Q: The target is a bacterial GIY-YIG nuclease family protein: MTIQVHWRYLKPSGDDGWRQIRCLYAYLAPRTREILYIGKAWGATVRERWRRTGKYAFWDDLEKERGIRAHYTLLGDIALPANERLTRELVADIESLLIQRVQPWGNIQCRSSRIPRPGMEVGCHGRWPLQRSQYIDRD

The starting minibinder is: MKEEARKAMEELAEAMRKAGYSEEAIQEVINLAIETAELDPDMGLNPPTDDPEVQKAFERFFEELNQ

A model of the two together, with the target as the first chain:
Amino acid sequence: MTIQVHWRYLKPSGDDGWRQIRCLYAYLAPRTREILYIGKAWGATVRERWRRTGKYAFWDDLEKERGIRAHYTLLGDIALPANERLTRELVADIESLLIQRVQPWGNIQCRSSRIPRPGMEVGCHGRWPLQRSQYIDRD
Amino acid sequence: MKEEARKAMEELAEAMRKAGYSEEAIQEVINLAIETAELDPDMGLNPPTDDPEVQKAFERFFEELNQ
Repeated sequence: MTIQVHWRYLKPSGDDGWRQIRCLYAYLAPRTREILYIGKAWGATVRERWRRTGKYAFWDDLEKERGIRAHYTLLGDIALPANERLTRELVADIESLLIQRVQPWGNIQCRSSRIPRPGMEVGCHGRWPLQRSQYIDRD
Repeated sequence: MKEEARKAMEELAEAMRKAGYSEEAIQEVINLAIETAELDPDMGLNPPTDDPEVQKAFERFFEELNQ
């Protein structure tokens, strides 16, 4: 199965993307655009996921360890092949593949905790910051 | 920098002071906002707080930088 994820920046407020409930998101460092964290929304909004990150002291740790005091937020809109539907498990598997391949600073629990989805391919498009844009899940 | 953006910058700094930010952190956020607006106004910088006064002041500052 080949999946496309279309990435765009979210403005700090007034952007409808903050209310999305079935998508991916990412936090990027300013200047370098290093991917700091990759997450998913399934039921909770992207805004609610962002607030939860703050409750875990993530932003405080980022400042202390990396000297980073602000970030960009990307929204990842998932496009499936015809006749495929998005499920909680599929979003989690896409998230897991991207975390495993990108190894973001903030996803310290990114090691193979899920069963791989062999043959799944994820293409990242739009404002995705890495040169590598194609990721293949394998055994 | 335009007068409207300067006024919004001062309001942001005051909101951040009330929220407990150091002067160094305030200046870094301001500098990042200016850099971001120059690079690409569609890139949205997020300060790492959901304090409503800081969020409101930051949004206004970023909008004024993009005028």

A: All structures and binding outcomes here are computed predictions, not measurements.

Q: The first candidate is M43G. What happens without this loop methionine, which rests against target Y9, R33 and Y72?

A: Predicted binding is far worse. Glycine only grazes target Y9, L10 and Y72, and rearranged salt bridges nearby apparently cannot replace the lost packing.

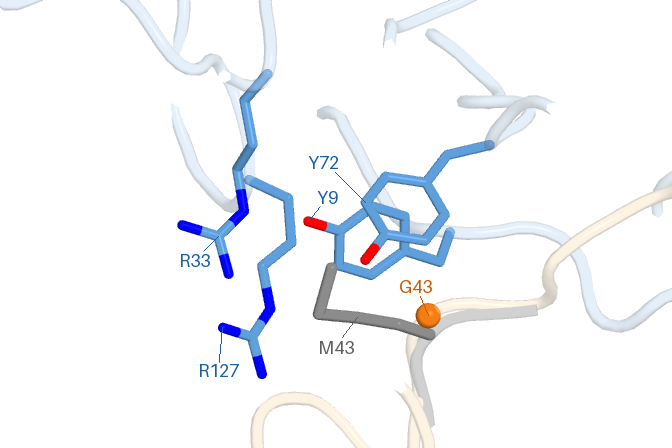
M43G beside target Y9, R33 and Y72, with the old side chain gray, the new orange and target residues blue. Here and below, any dashes link polar atoms that lie close in one sampled model; only those that persist from model to model count as bonds in the text.

Q: What about L32V/P47S? Helix residue L32 touches target P30 and R31, while loop residue P47 skims target W50 and H71.

A: This is expected to be a much weaker binder. Valine keeps only P30, and serine remains peripheral. Shorter reach or a looser loop could be responsible.

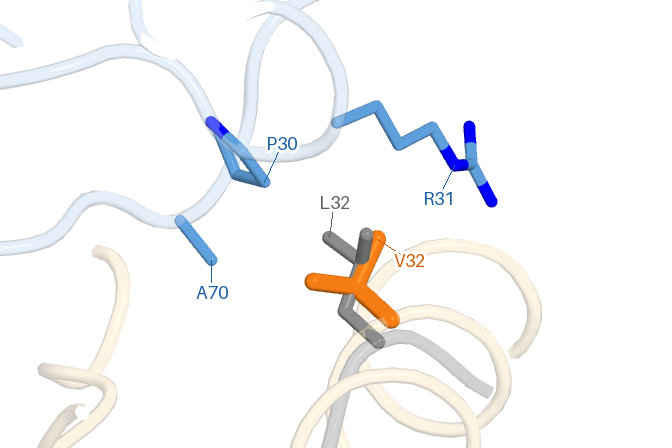
L32V near target P30, R31 and A70.

Q: L45S replaces a loop leucine lying against target A70, H71 and Y72. How does it fare?

A: It is predicted to bind far better and becomes the working design. Serine keeps only Y72, but binder P41 gains a backbone hydrogen bond to target K11, and binder L32 and D50 reach target A70 and R51. A smaller residue may let the loop settle differently.

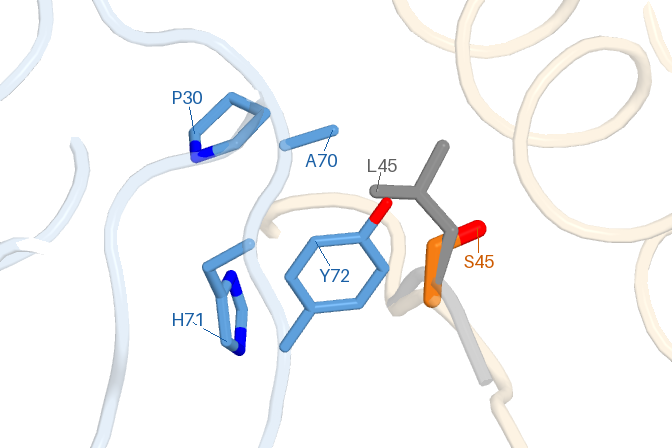
L45S with target A70, H71 and Y72.

Q: And N46I? This loop asparagine contacts target W18, pairs backbones with H71 and hydrogen-bonds to T73.

A: Predicted binding is about the same, so N46 stays. Isoleucine keeps the backbone pairing and adds target P12 and W50, perhaps offsetting the lost T73 bond with nonpolar contact.

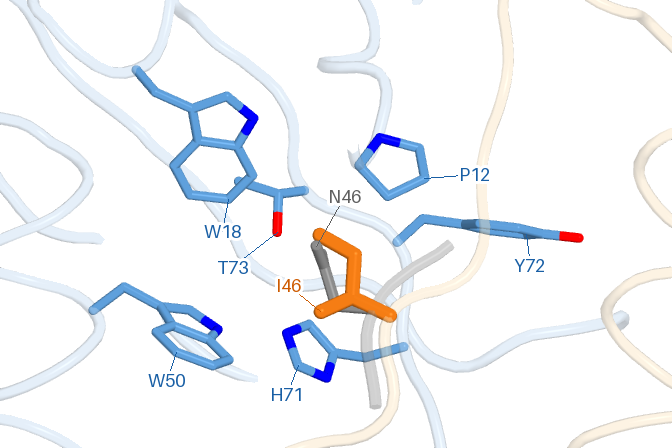
N46I among target P12, W18, W50 and H71.

Q: Binder M43 now touches target Y9 and Y72. What does M43F do?

A: It is expected to be a much weaker binder, with no reliable placement on the target. A rigid ring may not fit where flexible methionine does.

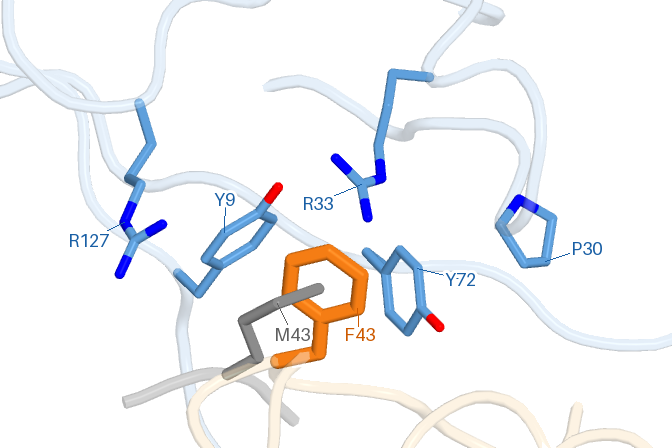
M43F beside target Y9 and Y72.

Q: How about L32M, where leucine now meets target P30 and A70?

A: Binding is predicted to be far worse, and the pose is uncertain. Leucine's particular shape may matter, though no contacts are available to confirm that.

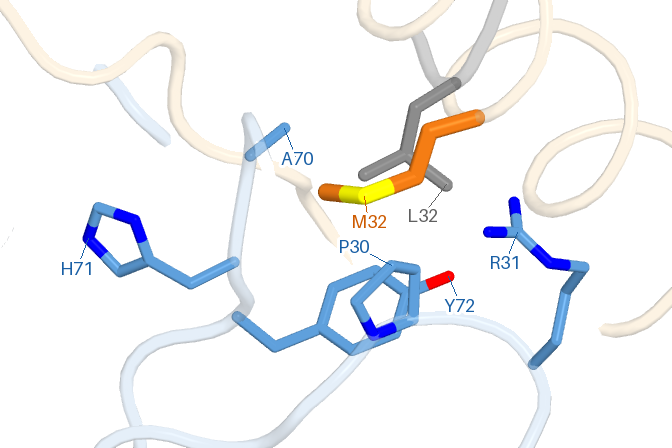
L32M near target P30 and A70.

Q: G44D changes a loop glycine that brushes target Y9 through P12, H71 and Y72. What follows?

A: The candidate is predicted to bind far worse, without a dependable pose. Aspartate might crowd this spot or restrict the loop's backbone.

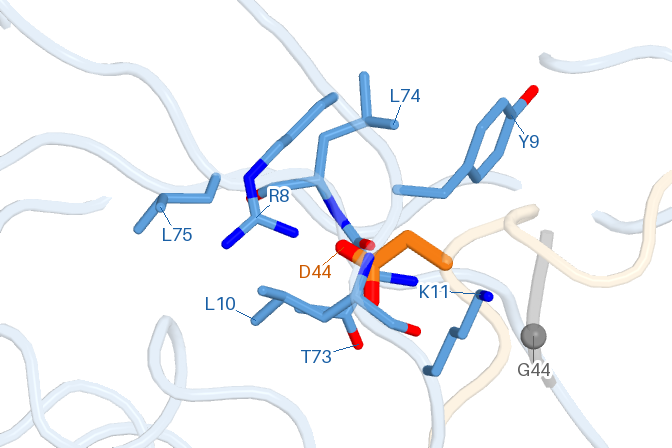
G44D laid onto the earlier pose, near target Y9, L10 and K11.

Q: What of E28K/M43V? Helix residue E28 forms a salt bridge with target R31 and touches R69, while binder M43 meets target Y9 and Y72.

A: A much weaker binder is expected, and its placement is unclear. Lysine could repel the arginines, or valine could fall short of the tyrosines.

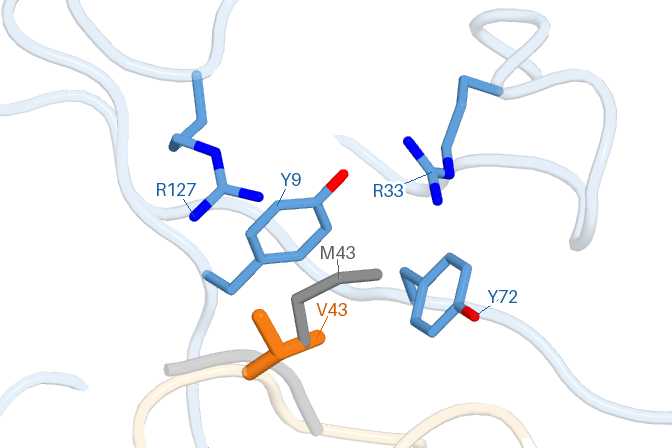
M43V overlaid on the earlier pose, beside target Y9 and Y72.

Q: E35A/N46Q alters a helix glutamate paired with target R31, and the asparagine contacting target W18, H71 and T73. The result?

A: Predicted binding is far worse. Alanine loses the salt bridge, while glutamine gains target P12 but drops the T73 bond. Losing the charge pair plausibly hurts, though neither swap is isolated.

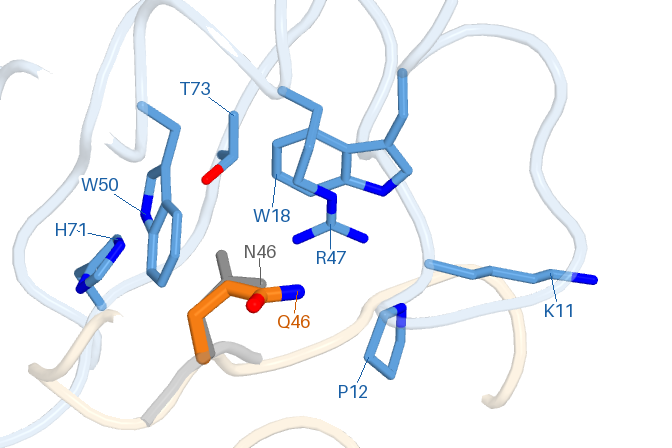
N46Q among target P12, W18, H71 and T73.

Q: And E28L/D50E? Binder E28 engages target R31 and R69, and loop residue D50 leans on target W50 and R51.

A: This is expected to be a far weaker binder, with no trustworthy pose. Removing E28's charge or lengthening residue 50 could be the cause.

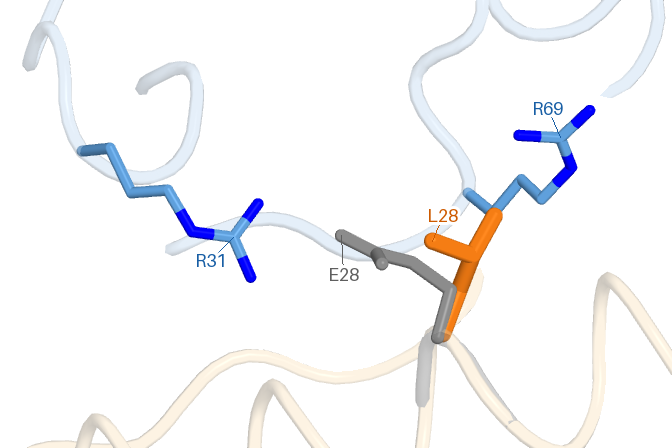
E28L placed on the earlier pose, near target R31 and R69.

Q: What about N46I/P48N? Binder N46 contacts target W18, H71 and T73, and loop residue P48 sits against target W59 and R69.

A: It is predicted to bind better, and both swaps join the working design. Isoleucine again adds target P12 and W50. Asparagine retains proline's partners, adds target A70, and hydrogen-bonds to I68, R69 and H71. Unlike proline, it has a backbone NH to donate. Since N46I alone changes little, P48N probably supplies the gain, alone or in concert with isoleucine.

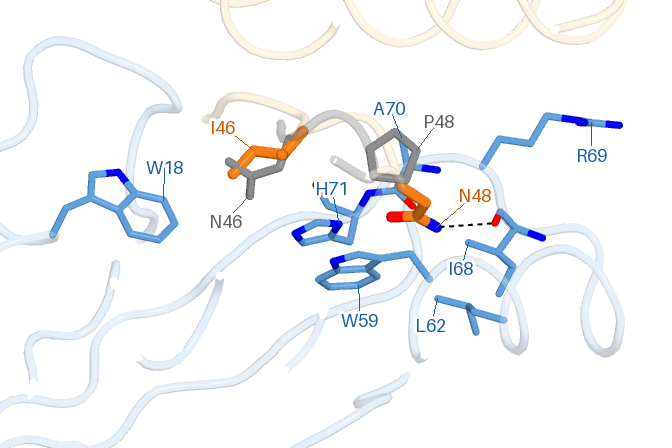
N46I/P48N with target W18, W59, I68, R69 and H71.

Q: Binder E28's salt bridge now goes to target R69. How does E28M fare?

A: Predicted binding is essentially unchanged, and E28 stays. Methionine still lies against R69, suggesting that packing can suffice here.

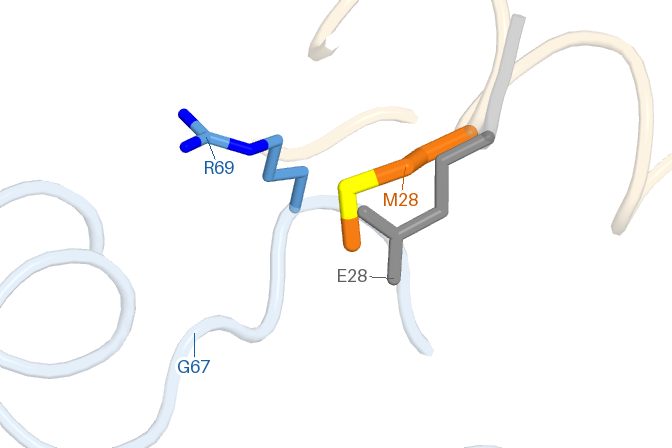
E28M beside target G67 and R69.

Q: Consider I46Q/F62M. Binder I46 touches target P12, W18, W50 and H71, and helix residue F62 touches target K11 and P12.

A: It is expected to be a much weaker binder. Glutamine restores the bond to target T73 but loses packing against P12 and H71, while methionine loses K11. Reduced nonpolar contact at either position may explain it.

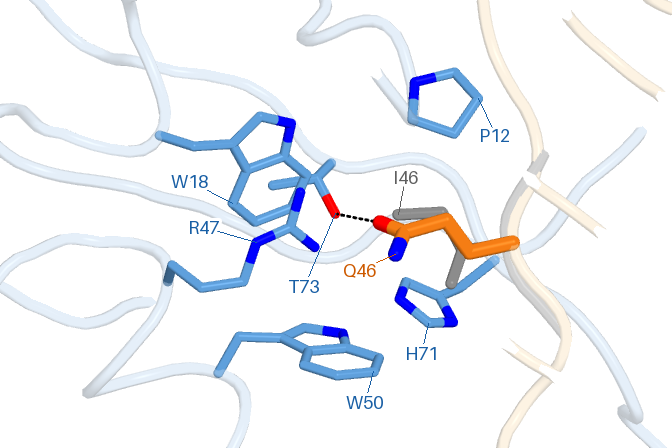
I46Q among target P12, W18, W50 and T73.

Q: What about N48K/E63D? Binder N48 hydrogen-bonds to target I68, R69 and H71, and helix residue E63 to target S13.

A: This is predicted to bind worse. Lysine forms salt bridges with the target's D60 and E63 but loses the I68 and H71 bonds. Aspartate keeps the S13 bond with less packing. The new charge pairs seemingly cannot cover those losses.

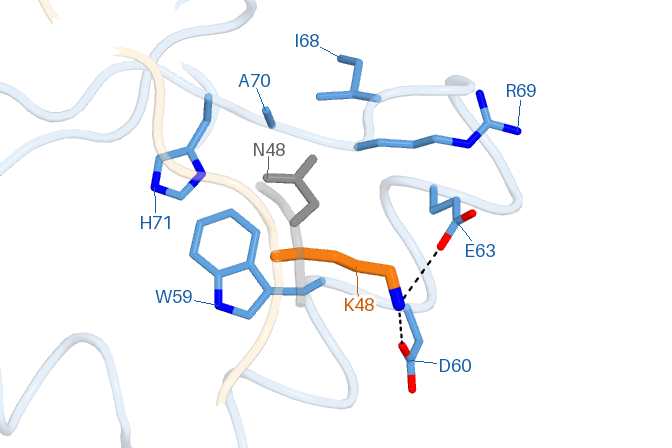
N48K near target W59, D60, E63 and H71.

Q: And G44N/F62W? The glycine skims target L10, P12, H71 and Y72, and the phenylalanine meets target K11 and P12.

A: A weaker binder is expected. Asparagine bonds to target L10's backbone and tryptophan keeps both partners, but binder T36 loses its hydrogen bond to target Y72, and binder I46 leaves target W50. Added bulk may shift the interface.

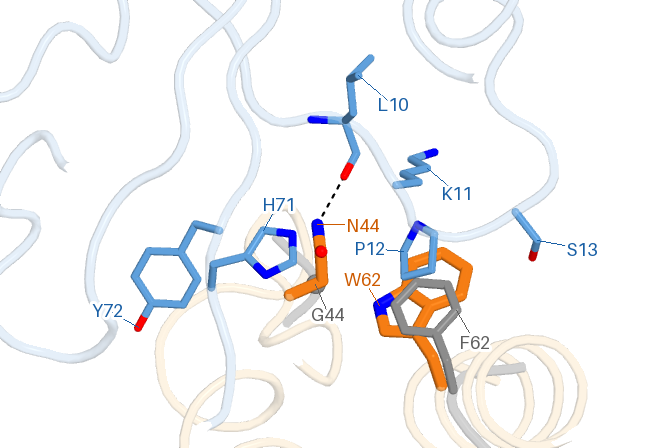
G44N/F62W beside target L10, K11 and P12.

Q: E59Q changes a helix glutamate resting on target S13. Does it matter?

A: Predicted binding holds level, so E59 stays. Glutamine adds packing and a hydrogen bond to target P12's backbone, which may merely replace a bond to water.

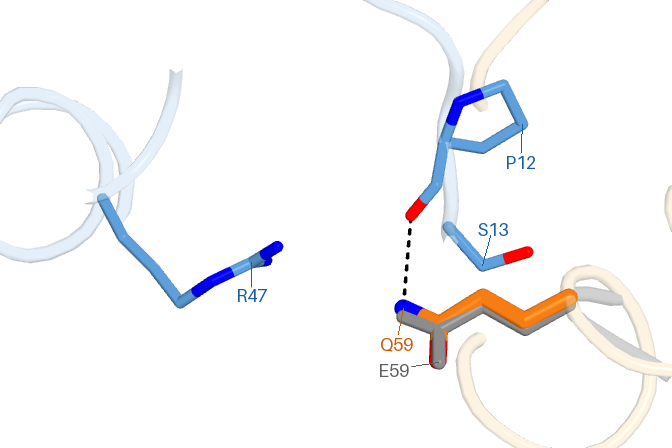
E59Q with target P12 and S13.

Q: What if E59K reverses the charge at that S13 contact?

A: It is predicted to bind about equally and is not adopted. Lysine keeps the contact despite sitting near positively charged target R47, suggesting a tolerant position.

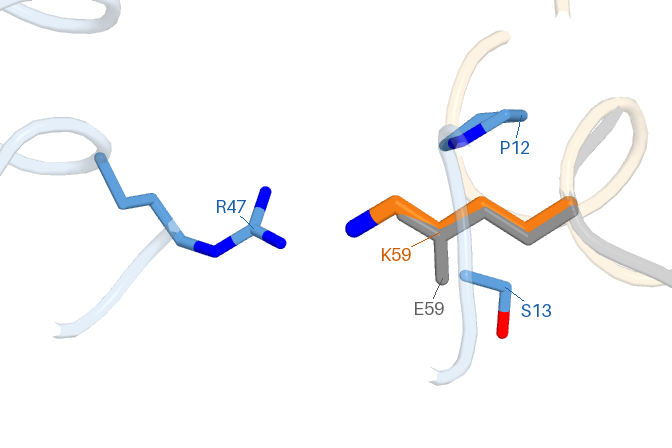
E59K near target S13 and R47.

Q: How about L39S/N48S? Helix residue L39 grazes target R33, and binder N48 bonds to target I68, R69 and H71.

A: Expected binding is similar, leaving the working design unchanged. Binder S39 makes no lasting contact, while S48 hydrogen-bonds to target R69, A70 and H71, apparently filling asparagine's role.

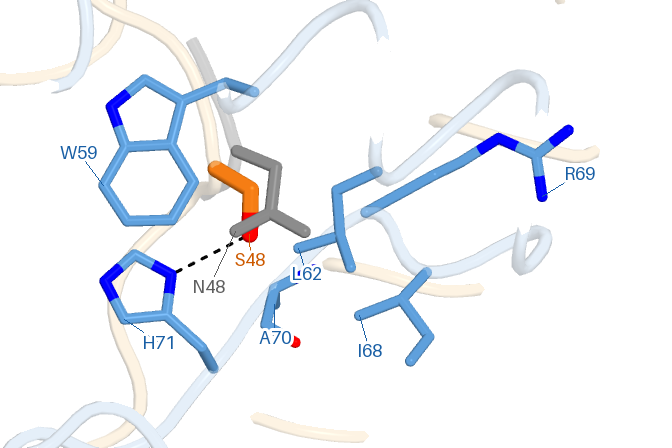
N48S among target W59, R69, A70 and H71.

Q: Which design comes out best overall?

A: The one carrying L45S/N46I/P48N, predicted to bind far better than the start: MKEEARKAMEELAEAMRKAGYSEEAIQEVINLAIETAELDPDMGSIPNTDDPEVQKAFERFFEELNQ

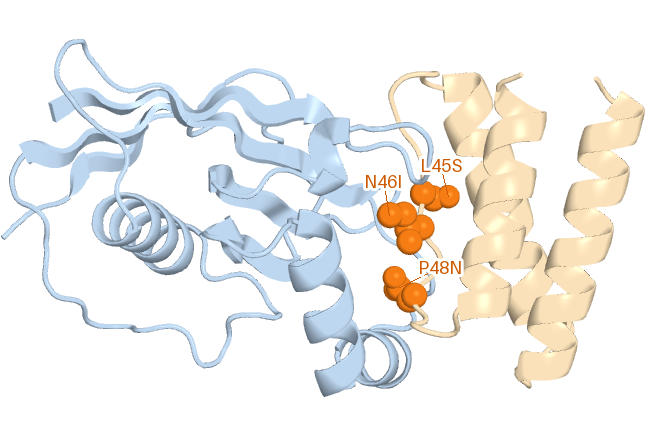
The final complex, with the target pale blue, the binder pale orange and the changed side chains as orange spheres.

Q: What does this target want from a binder?

A: The predictions favor a closely fitting binder loop: methionine at 43 against target Y9 and Y72, glycine at 44, and a small serine at 45. Positions 46 and 48 pair backbones with target H71 and R69. Isoleucine or asparagine suits 46, while 48 appears to prefer a compact hydrogen-bonding residue, asparagine or serine.

Around that loop, the favored design keeps L32 on target P30, T36 on target Y72 and F62 on target K11 and P12, with acidic E35 and D40 facing target R31 and R127. Position 59 is tolerant, and 28 accepts methionine. The predictions argue against glycine or phenylalanine at 43, methionine at 32 and aspartate at 44. Lysine at 28 or 48 and glutamine at 46 also look unfavorable, though only paired swaps support that.